# Nanobody design against an Omnitrophota ferritin

One glutamate stands out on the target, a ferritin from unclassified Candidatus Omnitrophota: three residues of the starting nanobody converge on it. All structures here are predictions, and every binding outcome is computed from them rather than measured.

Target: MLSKKIEKALNVQITSENSSAHYYLAMASWCDVNGLPGAARFLYSHAEQERTHMTKLFHYINGTGGHAVVNSFKAPPAIFKSIEQIFKLVYENEKEITGQINDLVDLCLSEKDHSTFNFLQWYVAEQHEEEKLFRDVLDLIKRTGTDGRGLYFIDKEIGSLSSKVATA

Starting nanobody: EVQLVESGGGLVQTGGSLRLSCTASGSSIVLFDPGWYRQVPGTQYELVAGIDFLGDIKYEDSVKGRFTISRDNAKNTLYLQMNSLKPEDTGMYYCAGSRMGRDDDSWGQGTQVTVSS

Modelled complex:
């Protein structure tokens, strides 16, 4: 059975995952209408992955004697500065999520909740891969540059990336 | 949790300069629309200077040309360079902002700026 403290913290995490899914969807939409179809395809797919991260957490809470709650969050921005800004924001957002997951793990250990600790290891591994992926994308953008042919190449390379899909 | 810690306030004479710093922890400042606010005694907070996530800067009219907001994303820090200070700039200065995609605001504890005649 989940403690009230851990149940509350997991529900905050649901909101973070849900917010991230919508954030990446807004970025995908902006890329789509701004001539960046490769980045758009990748970000649409990644938005769906974040939604899966949210529902996985939702089911765990409800299956462990808690009550998963859908909370509000602010609408994401509709306008972005560039593909470089978008992926900087994605990377920073994923690092924040990593920190949140690490804090949940520490809470589980201090509360001796080994079941929830074990459940969260999937998220720990996922965040490691997410951070590497987006760090590599940022390195690609920085190395190539975003003018003329560089922007075209970056968009094609990003569009060819396979998102690592969490098992359903 | 997000924490904002201000520093750099103090006592300065008219015409002097101060540089305020605000360091964030628990989140990256690039995910915020941060700003500097000051409290007019007995009233509400007013925005002094803000920088949004697109990099667009807004200044309160009375500080334009004298104050400069900037940020250093690598240090997760927001700055306010205050030049040509006037006695009416006296007040408590707060670093604050809301995280994009969230319904909550974060506020620092404030730093006092006092400008003597």

That glutamate, Glu96, lies in a helical stretch with the target's Gln85, Leu89, Glu92 and Asn93. The site also includes helical Ser19 and Tyr23 and a loop spanning Ser72 to Lys81. Numbering is sequential along each chain, with no antibody scheme. Replaced residues are always the nanobody's, and the residues they touch are the target's.

Trial 1. Leu31→Val shortens a CDR1 side chain that rests against Glu92 and Asn93. Predicted binding is much weaker than for the starting design. No reliable binding arrangement emerges, probably because valine, shorter and branched near the backbone, cannot reach the helix as leucine does.

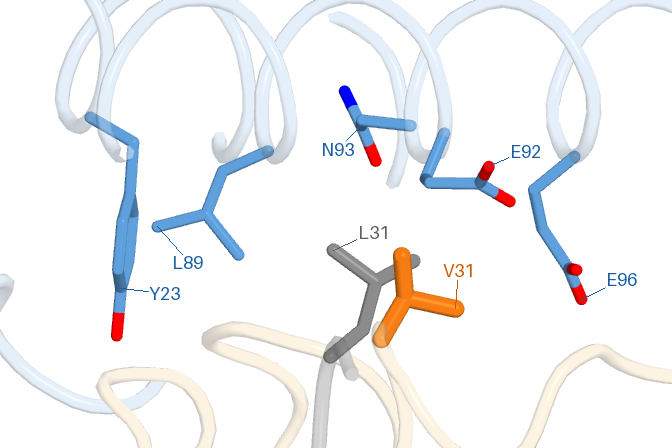
Leu31→Val near target Glu92 and Asn93, with the old side chain gray, the new one orange and target residues blue. Dashes in these pictures mark polar contacts in a single prediction; a bond that most other predictions lack is treated as absent in the text.

Trial 2. Ser28→Tyr, Phe53→Trp and Gly101→Ser enlarge three residues. Ser28 in CDR1 hydrogen-bonds to Glu92, Phe53 in CDR2 lies against Pro77 and Phe80, and the Gly101 backbone in CDR3 bonds to Ser19. The variant is a far poorer predicted binder. Its placement is uncertain, and crowding at any of the three positions could be responsible.

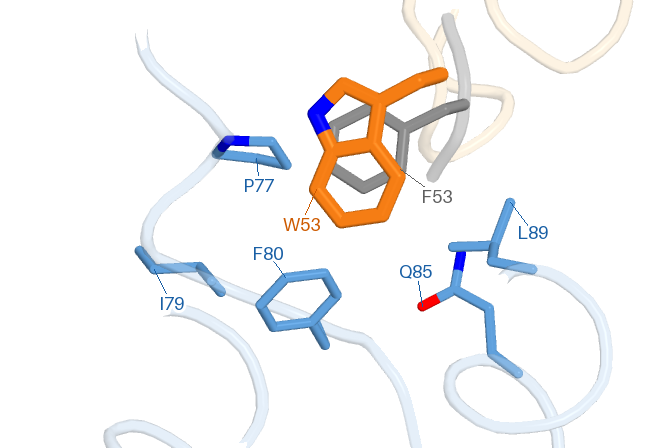
Phe53→Trp beside target Pro77, Phe80 and Gln85.

Trial 3. Gly26→Lys alters a CDR1 residue that grazes Glu96, and comes with Arg99→Lys and Asp103→Tyr in CDR3. Arg99 hydrogen-bonds to Asn93 and forms a salt bridge with Glu96, while Asp103 bonds to Ser72 and leans on Phe73. Predicted binding becomes much weaker, without a dependable docking. Lysine keeps arginine's charge but may be unable to span both partners, though the other replacements could matter equally.

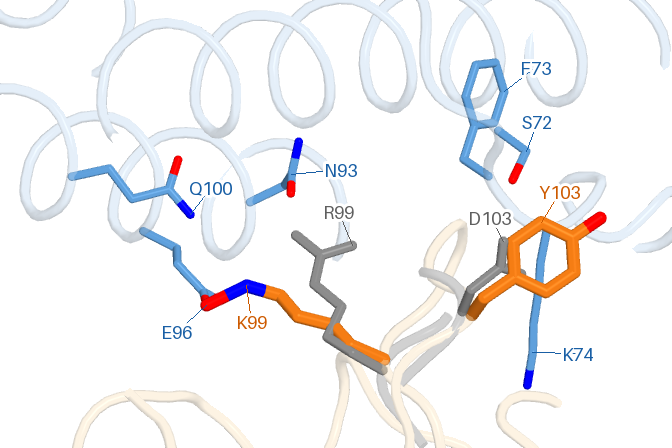
Asp103→Tyr and Arg99→Lys with target Ser72, Phe73, Asn93 and Glu96.

Trial 4. Leu54→Ala trims the CDR2 residue lying on Phe80, and Asp103→Lys reverses the charge beside Ser72 and Phe73. Together they give a much poorer predicted binder, with no settled orientation. Lost hydrophobic contact or repulsion from the target's Lys74 could explain it.

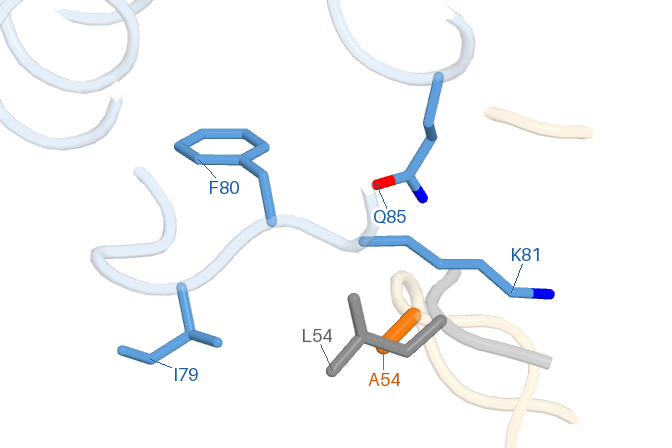
Leu54→Ala near target Phe80, laid onto the earlier design's pose.

Trial 5. Asp103→Leu removes the charge beside Ser72 and Phe73, while Asp105→Glu lengthens a CDR3 residue that brushes Lys74. Predicted binding is stronger, making this the best design so far. Leu103 nestles against Ser72, Phe73 and Lys74, and Glu105 makes no lasting contact. The nanobody's Asp33 gains a salt bridge with Lys74, and its Phe53 trades Phe80 for Leu89. Leucine plausibly suits the phenyl ring and lysine's hydrocarbon stem, but neither replacement is tested alone.

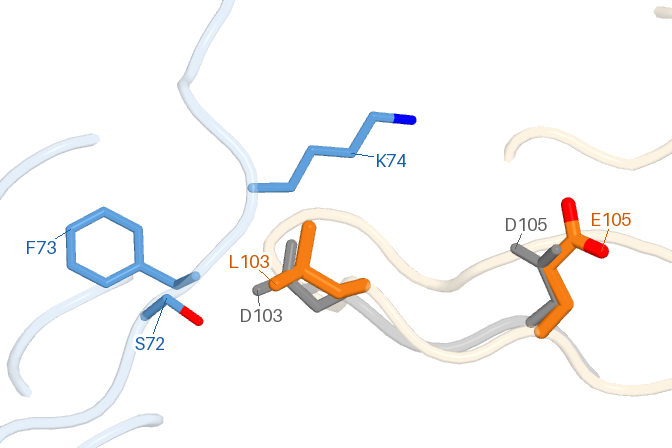
Asp103→Leu and Asp105→Glu with target Ser72, Phe73 and Lys74.

Trial 6. Gly55→Phe and Gly101→Ala add side chains to two glycines. Gly55 in CDR2 skims Lys81, and the Gly101 backbone now hydrogen-bonds to Tyr23 and the Lys74 backbone. The result is far weaker predicted binding, and the complex is poorly defined. Such a close backbone approach may leave no room for even a methyl group, although the new ring could also interfere.

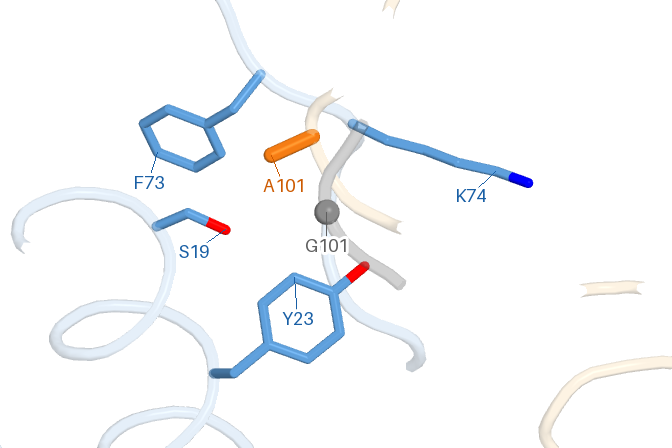
Gly101→Ala near target Tyr23 and Lys74, laid onto the earlier design's pose.

Trial 7. Phe53→Met replaces the ring against Pro77 and Leu89. Arg102→Tyr changes a CDR3 residue that initially paired with Glu96 but now only grazes Val12 and Lys74. Predicted binding is essentially unchanged, and neither replacement is kept. Met53 touches Tyr23 and Pro77, and Tyr102 rests on Ser16. A flexible hydrophobic chain can apparently stand in for the ring, unless a gain at one position masks a loss at the other.

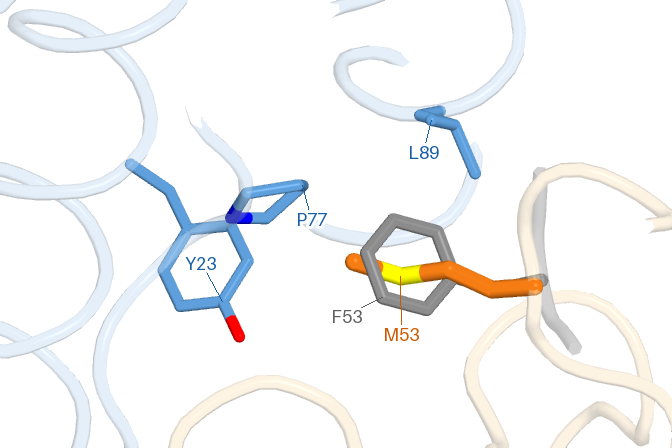
Phe53→Met among target Tyr23, Pro77 and Leu89.

Trial 8. Gly55→Asp puts an acid where glycine skims Lys81. It comes with Ser98→Thr in CDR3, at the edge of Lys74, and Glu105→Lys, at a position without stable contact. This is a better predicted binder and becomes the best design so far. Asp55 forms a salt bridge with Lys81, while Thr98 and Lys105 stay peripheral. The nanobody's Leu31 gains Leu89, and its Asp33 loses Lys74. The new charge pair is a likely contributor, though its effect is not isolated.

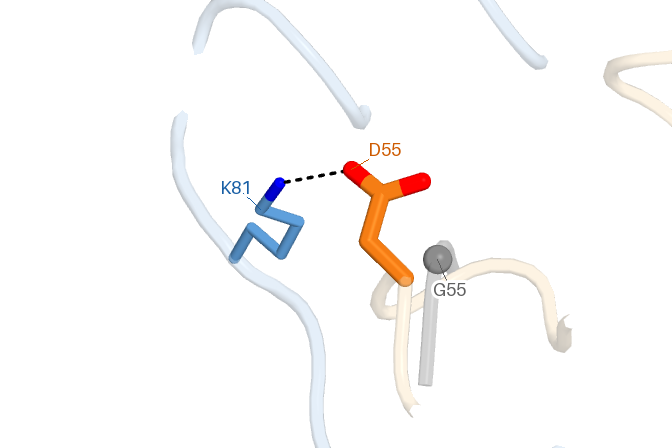
Gly55→Asp beside target Lys81.

Trial 9. Leu31→Phe introduces a ring against Leu89, Glu92 and Asn93, and Phe53→Tyr adds a hydroxyl near Pro77, Phe80 and Gln85. The pair leaves predicted binding much weaker, with no convincing fit. The ring may not match leucine's space, or the hydroxyl may be buried without a partner.

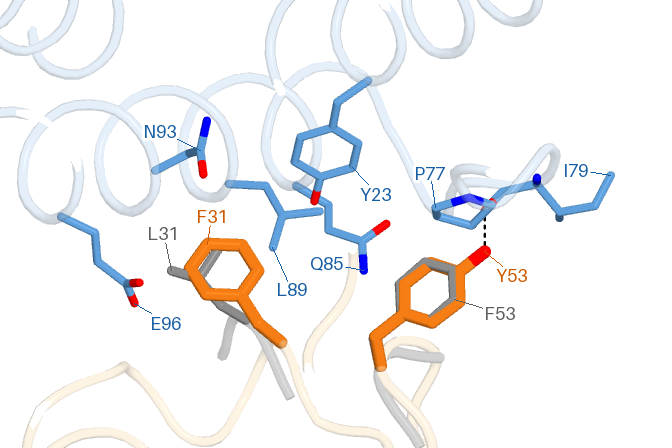
Phe53→Tyr and Leu31→Phe with target Pro77, Gln85, Leu89 and Asn93.

Trial 10. Ser27→Asp, Leu31→Met and Arg99→Leu all face the helix. Ser27 in CDR1 hydrogen-bonds to Glu96, Leu31 covers Leu89, Glu92 and Asn93, and Arg99 links Asn93 and Glu96. A far poorer predicted binder results, and its position is unresolved. Adding an acid while removing a base probably makes Glu96 an unfavorable neighbor, so methionine cannot be judged separately.

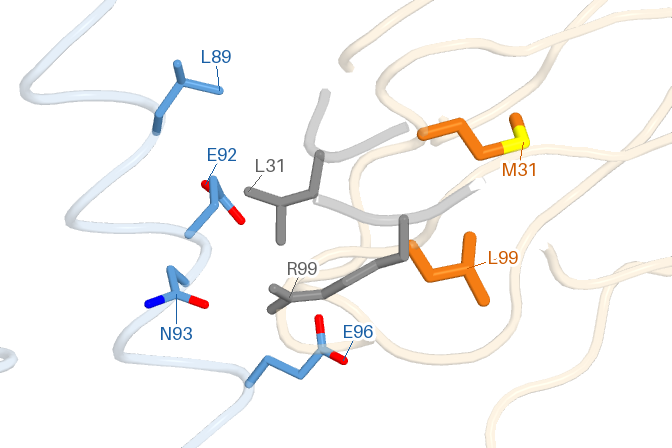
Leu31→Met and Arg99→Leu near target Leu89, Asn93 and Glu96, laid onto the earlier design's pose.

Trial 11. Pro34→Ile changes a CDR1 residue with no consistent target contact. Predicted binding grows stronger, and the variant is now the best design so far. Ile34 also stays clear of the target, but the nanobody's Ser28 and Leu31 gain contacts with Glu96, and its Phe53 moves from Phe80 to Leu89. The effect seems indirect: removing proline's backbone constraint, or repacking the nanobody, may let the loops settle differently.

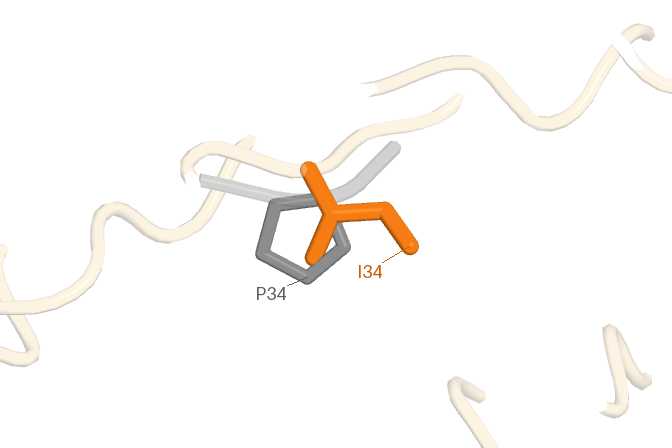
Pro34→Ile, with no target residue close enough to be drawn.

Trial 12. Ser28→Asn, Phe53→Asp and Arg99→Ser alter all three CDRs. The Ser28 backbone bonds to Glu96, Phe53 sits on Pro77 and Leu89, and Arg99 holds Asn93 and Glu96. The combination is a much poorer predicted binder, lacking a trustworthy arrangement. A charge on the hydrophobic patch and a lost salt bridge are both plausible causes.

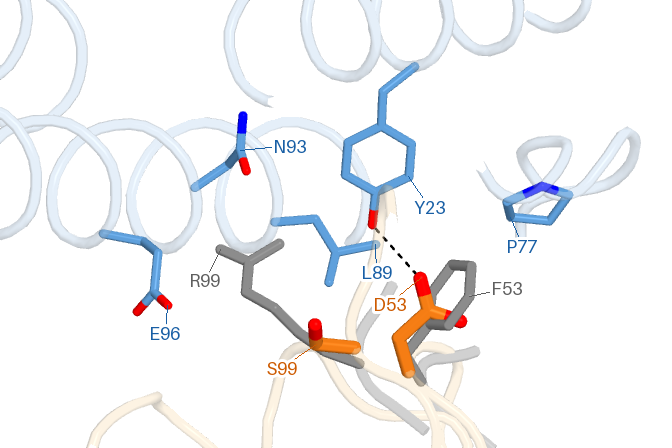
Phe53→Asp and Arg99→Ser with target Pro77, Leu89, Asn93 and Glu96.

Trial 13. Leu31→Glu places an acid where leucine spans Leu89, Glu92, Asn93 and Glu96. In CDR2, Leu54→Trp enlarges the residue against Pro77, Phe80 and Gln85, and Asp56→Arg changes the current salt-bridge partner of Lys81. Predicted binding is far weaker, and the docking is uncertain. Like charges would meet in two places, and tryptophan may be too bulky.

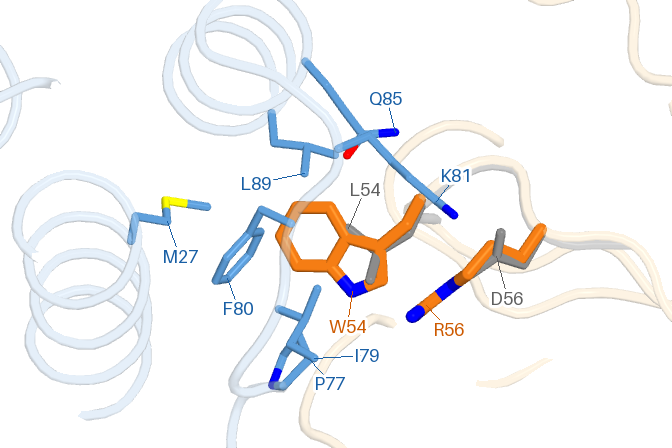
Leu54→Trp and Asp56→Arg near target Phe80 and Lys81, laid onto the earlier design's pose.

Trial 14. Leu54→His changes the contact with Pro77, Phe80 and Gln85, Asp55→Lys reverses a charge that now just brushes Gln85, and Gly101→Pro alters the backbone bonded to Tyr23 and Lys74. These make a far poorer predicted binder with no clear placement. Proline lacks a backbone hydrogen-bond donor, histidine is more polar than leucine, and lysine may repel the target's Lys81; any could contribute.

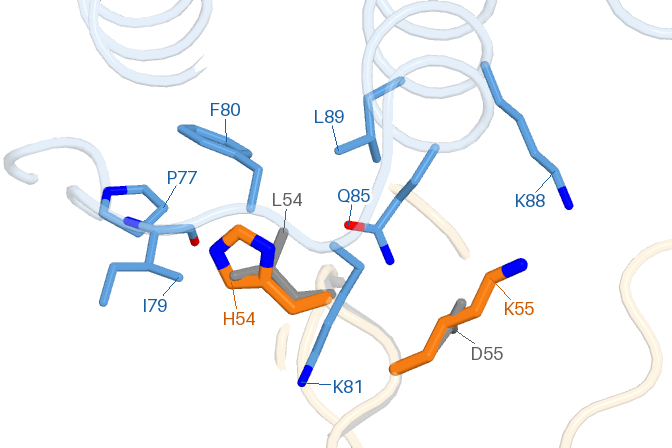
Leu54→His and Asp55→Lys near target Phe80, Lys81 and Gln85, laid onto the earlier design's pose.

Trial 15. Leu31→Val and Leu54→Gly shrink the side chains against the helix and Phe80 respectively, and Arg99→Lys changes the link to Asn93 and Glu96. Much weaker predicted binding follows, with no credible complex. Valine alone had this effect in the starting design, so the other two replacements cannot be judged.

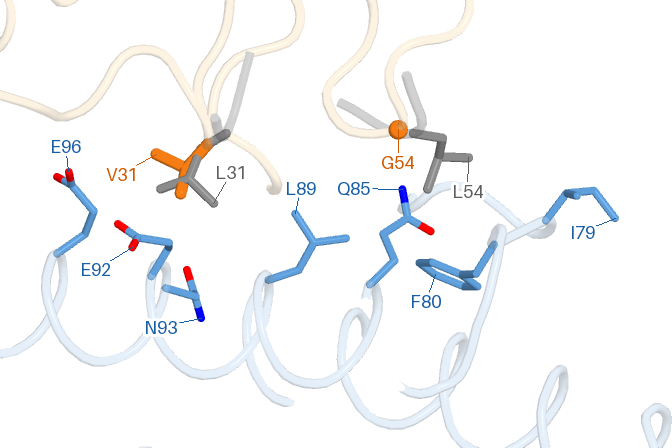
Leu54→Gly and Leu31→Val with target Phe80, Leu89, Glu92 and Asn93.

The best design overall comes from trial 11 and carries Pro34→Ile, Gly55→Asp, Ser98→Thr, Asp103→Leu and Asp105→Lys. It is a far better predicted binder than the start, with a confidently modelled interface.

Final nanobody: EVQLVESGGGLVQTGGSLRLSCTASGSSIVLFDIGWYRQVPGTQYELVAGIDFLDDIKYEDSVKGRFTISRDNAKNTLYLQMNSLKPEDTGMYYCAGTRMGRLDKSWGQGTQVTVSS

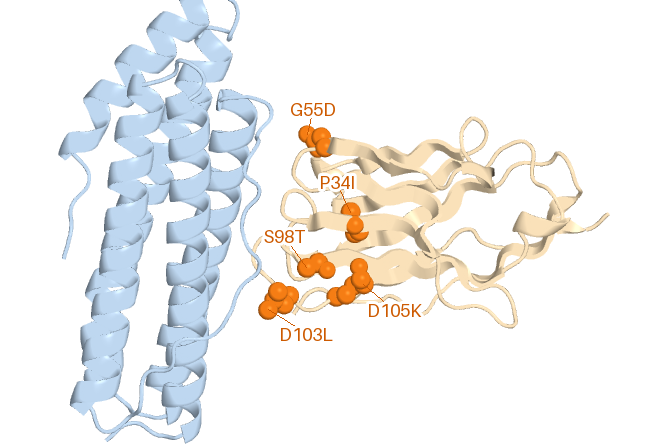
The final complex, with the target pale blue, the nanobody pale orange and side chains that differ from the start as orange spheres.

Along the target's helix, the predictions favor the nanobody's Leu31 across Leu89 to Glu96, its Arg99 bridging Asn93 and Glu96, and its Ser27 and Ser28 hydrogen-bonding to Glu96. The target's Pro77, Phe80 and Leu89 suit moderately sized hydrophobic residues: leucine at binder position 54 and phenylalanine, or possibly methionine, at 53. The target's Lys81 pairs with an acid at binder position 55 or 56. In CDR3, Met100 rests on Tyr23 and Asn93, Gly101 brings the backbone close to Tyr23 and Lys74, and Leu103 covers Ser72 to Lys74. Away from the interface, isoleucine is preferred to proline at binder position 34.

The predictions argue against shortening the nanobody's Leu31. Less firmly, since these replacements come only in combinations, they disfavor acids facing Glu92 and Glu96, bases facing Lys81, polar or bulkier residues at binder positions 53 and 54, and any replacement of its Leu54, Arg99 or Gly101.